# Designing a minibinder against ACR from Rhodobacterales

Target sequence: MGILHGRLTRRALIGALTALLLLPGVAGAKTTSPICDENRVEVRGDFGSVRFKVELAMTPQEQAQGLMFRESLPRMAGMLFVYPRESSVSFWMRNTLIPLDMIFVDQTGTIVRVHSEAIPLDETPIPAGAPTLAVLEINGGLAARLGIDAGDQLRSPALPQDKAAWPCN

Starting binder: SLLEEALTKLKEFKHAYKTNPDEISMKDSLEFFQEVDEMAKDMSKEEKKEYKKEAMEVIMKYGPFHSYMFVD

Structure prediction before any mutation:
Amino acid sequence: MGILHGRLTRRALIGALTALLLLPGVAGAKTTSPICDENRVEVRGDFGSVRFKVELAMTPQEQAQGLMFRESLPRMAGMLFVYPRESSVSFWMRNTLIPLDMIFVDQTGTIVRVHSEAIPLDETPIPAGAPTLAVLEINGGLAARLGIDAGDQLRSPALPQDKAAWPCN
Amino acid sequence: SLLEEALTKLKEFKHAYKTNPDEISMKDSLEFFQEVDEMAKDMSKEEKKEYKKEAMEVIMKYGPFHSYMFVD
């Protein structure tokens, strides 16, 4: 009993780790836009703006692997799938152990669909349903909590800048 | 025809998947579908449409992928 209550330093370290995962971008709706970073994605809408740290999936092999076998994602982490042009794409939760939100984006960076809380290990296909240039996958339920929805805008240097509704500087 | 040959290959993939799914790798599957898509380049417009419908059905049911991009 006293050992667990006397070990507040471990809980403080966990709390500090949580604060470390809260990037300035989450609170940074008031700051000037930072330099676009290849491993970050920004999303803006009526809620304000938010940043995710992402891995890029740009090759067929990376896209086919996706987030398979991952046991967790950091809260504000994700994977950005980028296709060479607007395409018909499909997703599956085969070998996927965590719930995911799938955010489908057109060639302008505009969100055309959010598929919320895809069920781990469910092999039912999840087609995009619209021409799609990129997909952002994040932890399941997070898009709804943040207020991310269709019509919102995503930016990344990995997307075409000449067609972007919200270009990088 | 090229369509009949491609459809036969898709049927063989489906059979191999059902028989020995653990021997079907994601890499081999990607290479297989690239090969059959290459055959489709020489098909007529109508044959390409039928091929793409059948290939999509096989990929949707038996593809060992987290995501897949379908070419036009």

All structures and binding outcomes here come from computation rather than experiment.

## Pro64 to Glu and Ser67 to Glu

Binder Pro64, in a loop, grazes target Met68 and Arg94. Ser67, on the binder's strand, hydrogen-bonds to target Gln63 and meets Phe81 and Phe91. What would you expect if both became Glu?

Prediction: Expect much weaker binding, with no reliable placement on the target. Glu67 may force a charge against aromatic rings, or the loop may need proline's rigidity. The starting design remains the template, the best so far.

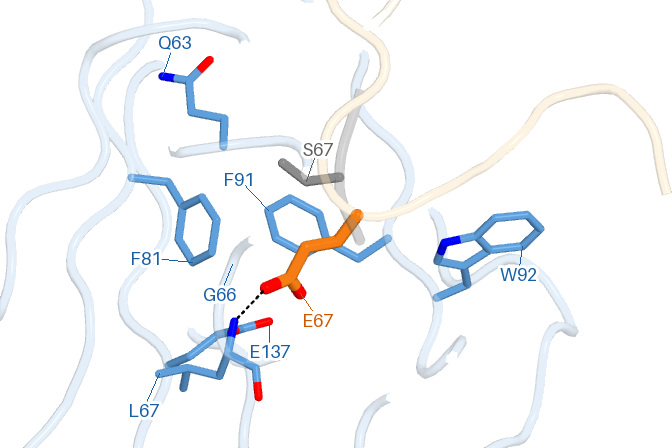
Ser67 to Glu near target Gln63, Phe81 and Phe91, with the old side chain gray, the new one orange and target residues blue. The close-ups each come from a single predicted structure, whose polar contacts are dashed; only those that persist from model to model count as bonds in the text.

## Met26 to Phe

Met26, in the binder's second helix, rests against target Ala64 and Gln65. Does Phe here help or hurt predicted binding?

Prediction: It hurts. Phe reaches the same residues, but contacts shift elsewhere, and binder Met60 and Phe65 lose interactions with target Trp92. A rigid ring may fit this helical surface less easily than flexible methionine.

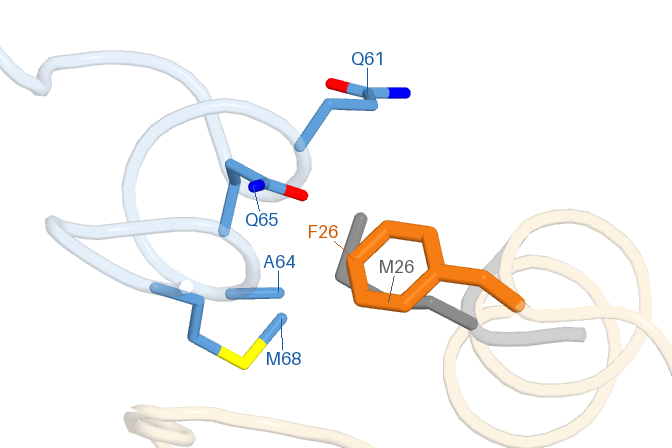
Met26 to Phe beside target Ala64 and Gln65.

## Ile59 to Val and Met69 to Lys

Ile59, in the binder's third helix, touches target Trp92. Met69, on its strand, lies against target Tyr83, Pro84, Ser87 and Val89. True or false: the variant with Val59 and Lys69 is predicted to bind less tightly than the template.

Prediction: False; it is expected to bind more tightly and becomes the template. Val59 keeps Trp92, Lys69 gives up only Pro84, and binder Phe70 gains target Val89 and Ser90. Lysine's long hydrocarbon stem can plausibly stand in for methionine, though neither mutation can be credited alone.

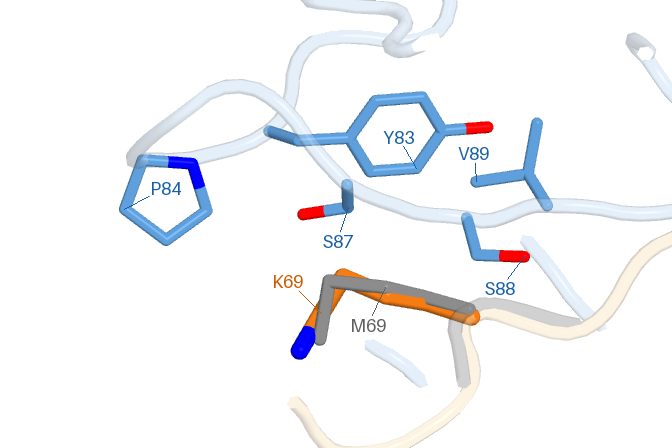
Met69 to Lys near target Tyr83, Ser87 and Val89.

## Asp72 to Trp

Asp72, the binder's last residue, brushes target Arg85 and Glu86. What would you expect from Trp here?

Prediction: Expect much weaker binding. Trp finds no lasting partner, binder Phe70 loses target Val89 and Ser90, and binder Met60 also loses Ser90. A bulky ring may unsettle the tail in these polar surroundings.

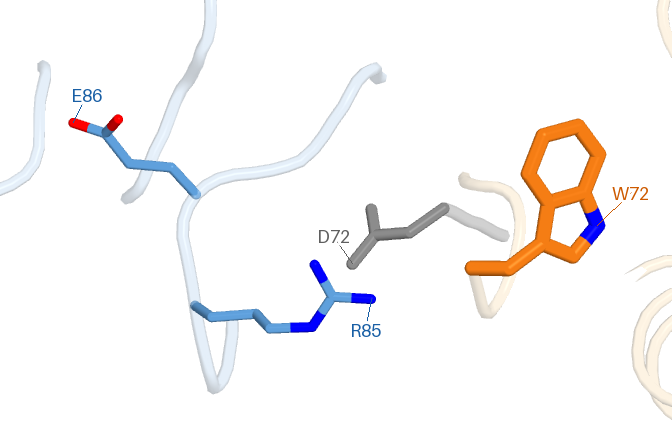
Asp72 to Trp near target Arg85 and Glu86.

## Met60 to Leu and Lys69 to Ser

Met60, in the binder's third helix, touches target Ser90, Trp92, Pro125 and Pro127, and its backbone hydrogen-bonds to Trp92. Binder Lys69 lies along target Tyr83, Ser87 and Val89. Does pairing Leu60 with Ser69 help or hurt?

Prediction: It hurts modelled binding badly. Leu60 retains only its packing with Trp92 and Pro125. Ser69 keeps Tyr83 and hydrogen-bonds to Ser87 but loses Val89. Either shorter side chain could be responsible.

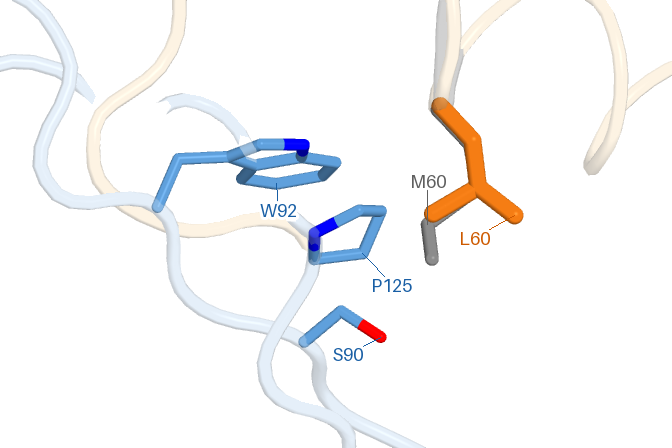
Met60 to Leu near target Trp92 and Pro125, with the old binder laid onto the new pose.

## Val59 to Gly

Binder Val59 sits against target Trp92. True or false: the Gly59 variant is predicted to bind less tightly than the template.

Prediction: True, by a wide margin, and its position on the target is uncertain. Glycine removes the side chain that meets the tryptophan and may also loosen the helix.

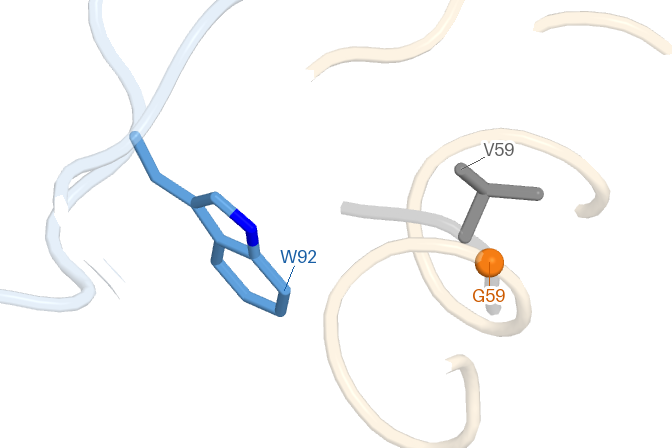
Val59 to Gly beside target Trp92.

## Lys61 to Met and Ser67 to Lys

Lys61, in the binder's third helix, only skims target Arg94. Binder Ser67 hydrogen-bonds to target Gln63 and touches Phe91. What would you expect with Met61 and Lys67?

Prediction: Expect far weaker binding, with no dependable docked structure. Variants with either charge at position 67 fare poorly, suggesting a need for something small and neutral, but each carries another mutation.

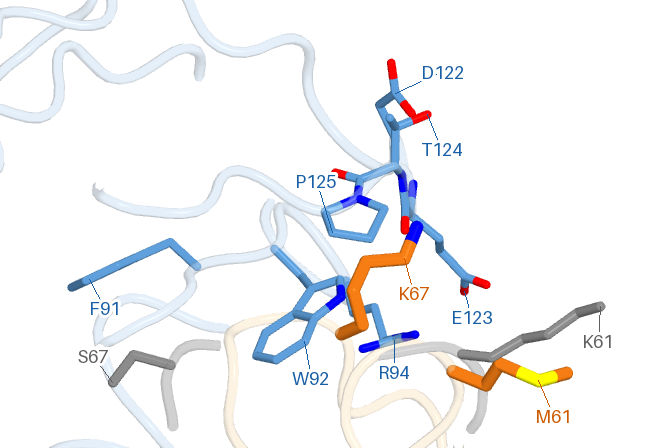
Ser67 to Lys and Lys61 to Met near target Phe91, Trp92 and Arg94, with the variant laid onto the earlier pose.

## Val59 to Leu

Binder Val59 makes a hydrophobic contact with target Trp92. Does Leu help or hurt?

Prediction: It hurts computed binding greatly, leaving no trustworthy arrangement of the complex. Leucine matches the starting isoleucine in size, so shape probably matters: Ile and Val both branch next to the backbone, unlike Leu or Gly.

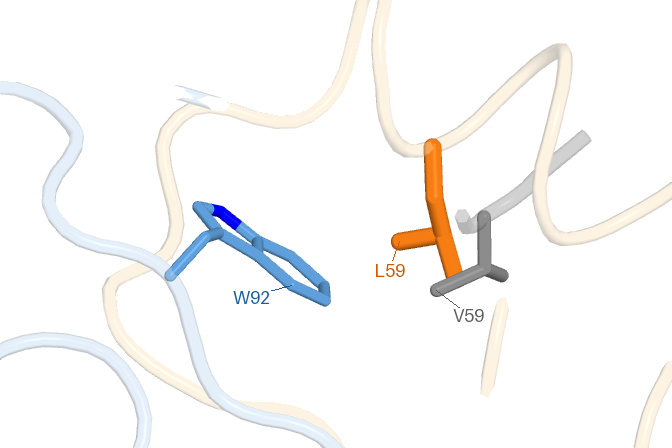
Val59 to Leu beside target Trp92.

## Lys69 to Met and Asp72 to Gly

Binder Lys69 contacts target Tyr83, Ser87 and Val89, while binder Asp72 lightly touches target Arg85 and Glu86. True or false: the variant with Met69 and Gly72 is predicted to bind less tightly than the template.

Prediction: True, much less tightly. Met69 regains Pro84, but Gly72 holds no stable contact, and binder Met60 and Phe65 lose interactions with target Trp92. Losing Asp72 may matter, as the Trp72 variant suggests, but the two effects cannot be separated.

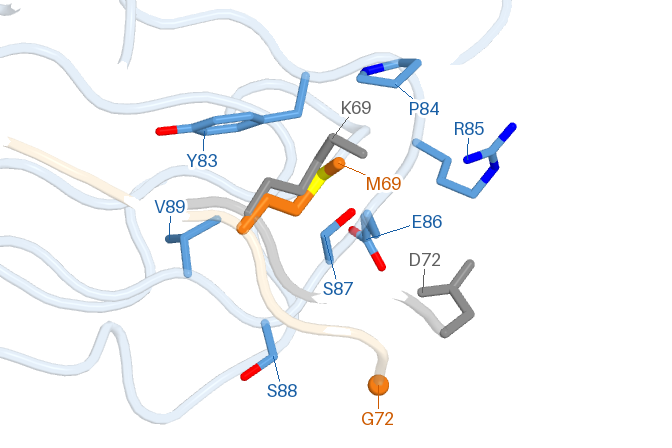
Lys69 to Met and Asp72 to Gly along target Tyr83 through Val89.

## His66 to Tyr

His66, in the binder's loop, nestles among target Gly66, Met68, Phe81 and Phe91, and hydrogen-bonds to Ala64, Trp92, Thr96 and Glu137. What would you expect from Tyr?

Prediction: Expect far weaker binding, without a credible binding position. Tyrosine is probably too long for this pocket and cannot reproduce the hydrogen bonds of histidine's ring nitrogens.

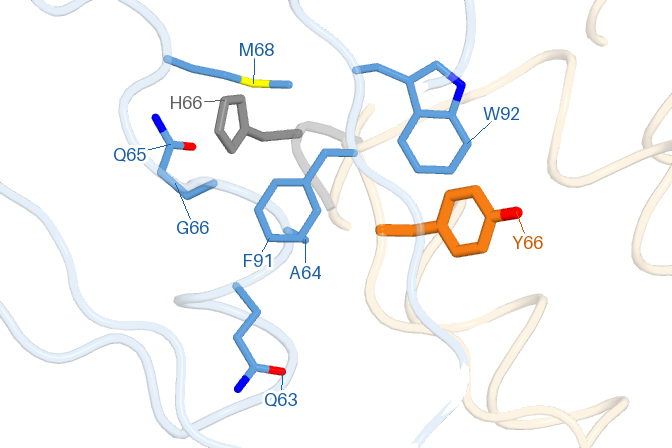
His66 to Tyr near target Ala64, Met68 and Phe91, with the variant laid onto the earlier pose.

## Tyr68 to Phe

Tyr68, on the binder's strand, pairs backbones with target Ser90 and leans on Trp92. Does Phe help or hurt?

Prediction: It hurts expected binding sharply. The backbone pairing survives, but both Phe68 and binder Phe65 lose touch with Trp92. The hydroxyl may help position the ring, although the contacts do not show how.

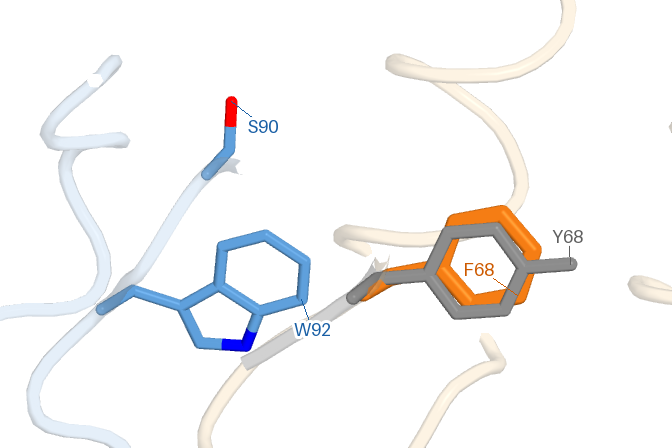
Tyr68 to Phe near target Ser90 and Trp92.

## Gly63 to Asn

Gly63, in the binder's loop, hydrogen-bonds through its backbone to target Arg94. True or false: the Asn63 variant is predicted to bind less tightly than the template.

Prediction: True, far less tightly, and the modelled docking is unreliable. The turn may need glycine's flexibility or lack room for a side chain.

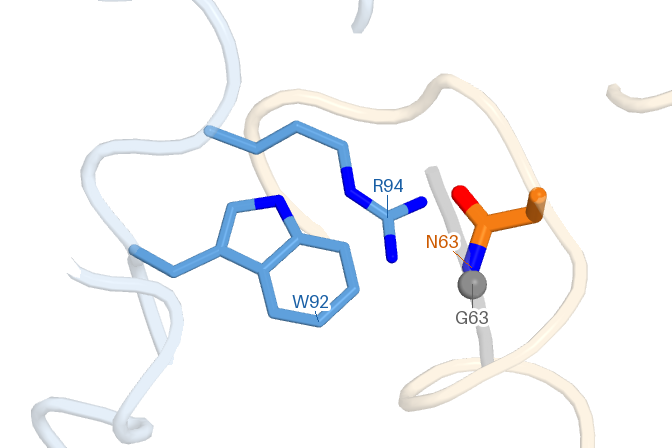
Gly63 to Asn near target Trp92 and Arg94.

## His66 to Leu

Binder His66 combines close packing with side-chain hydrogen bonds to target Thr96, Glu137 and the Trp92 backbone. What would you expect from Leu?

Prediction: Expect much weaker binding, with no convincing fit. Leucine offers nothing to those polar partners. Taken with Tyr66, this suggests the pocket needs both histidine's shape and its hydrogen bonding.

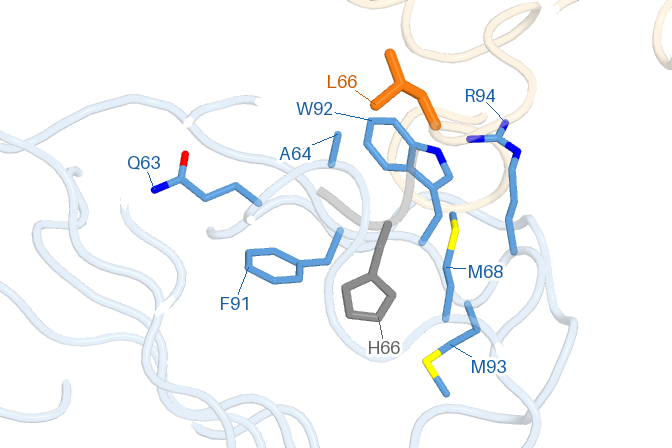
His66 to Leu near target Met68, Phe91 and Trp92, with the variant laid onto the earlier pose.

## Met60 to Asp

Binder Met60 spans target Ser90, Trp92, Pro125 and Pro127, with a backbone hydrogen bond to Trp92. Does Asp help or hurt?

Prediction: It helps computed binding, and this variant becomes the template. Asp60 keeps Pro125 and hydrogen-bonds to Trp92 through its side chain and to Arg94 through its backbone. Binder Lys52 and Phe65 gain hydrogen bonds to target Ser88 and Arg94, respectively. These bonds, which a hydrophobic side chain may not support, apparently outweigh some lost packing.

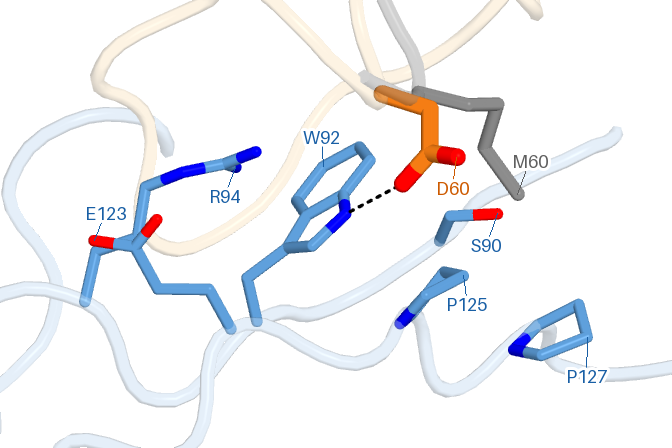
Met60 to Asp near target Trp92, Arg94 and Pro125.

## Phe65 to Met

Phe65, in the binder's loop, touches target Ala64, and its backbone hydrogen-bonds to Arg94. True or false: the Met65 variant is predicted to bind less tightly than the template.

Prediction: True, much less tightly, with no well-defined placement. Methionine could make the same backbone bond, so the ring may be needed to brace the loop carrying binder His66.

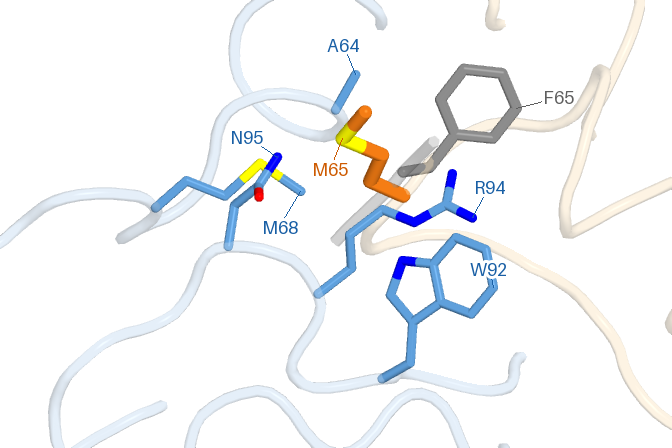
Phe65 to Met near target Ala64 and Arg94.

## The final design

The best design carries Ile59 to Val, Met60 to Asp and Met69 to Lys. It is predicted to bind far better than the start, with a confidently modelled interface.

Final binder: SLLEEALTKLKEFKHAYKTNPDEISMKDSLEFFQEVDEMAKDMSKEEKKEYKKEAMEVVDKYGPFHSYKFVD

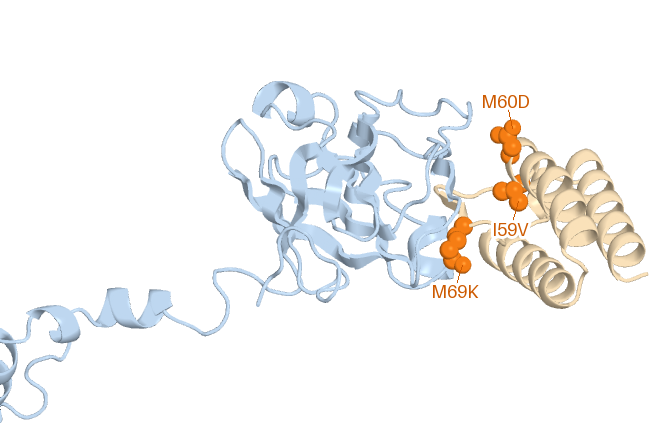
The final complex, with the target pale blue, the binder pale orange and changed side chains as orange spheres.

## What this target wants

The predictions favor a binder with His66 in the pocket by target Thr96 and Glu137, held by a loop containing Gly63 and Phe65. Around target Trp92, they favor a small branched side chain (Val59), a hydrogen-bond acceptor (Asp60) and Tyr68 with its hydroxyl.

The binder's Tyr68 and Phe70 pair backbones with target Ser90 and Ser88, while flexible Met26 covers target Ala64. Small Ser67, long Lys69 and terminal Asp72 appear worth keeping, though the evidence comes largely from paired mutations.

The predictions argue against rings at binder positions 26 and 72, Gly or Leu at 59, Tyr or Leu at 66, and probably long charged side chains at 67.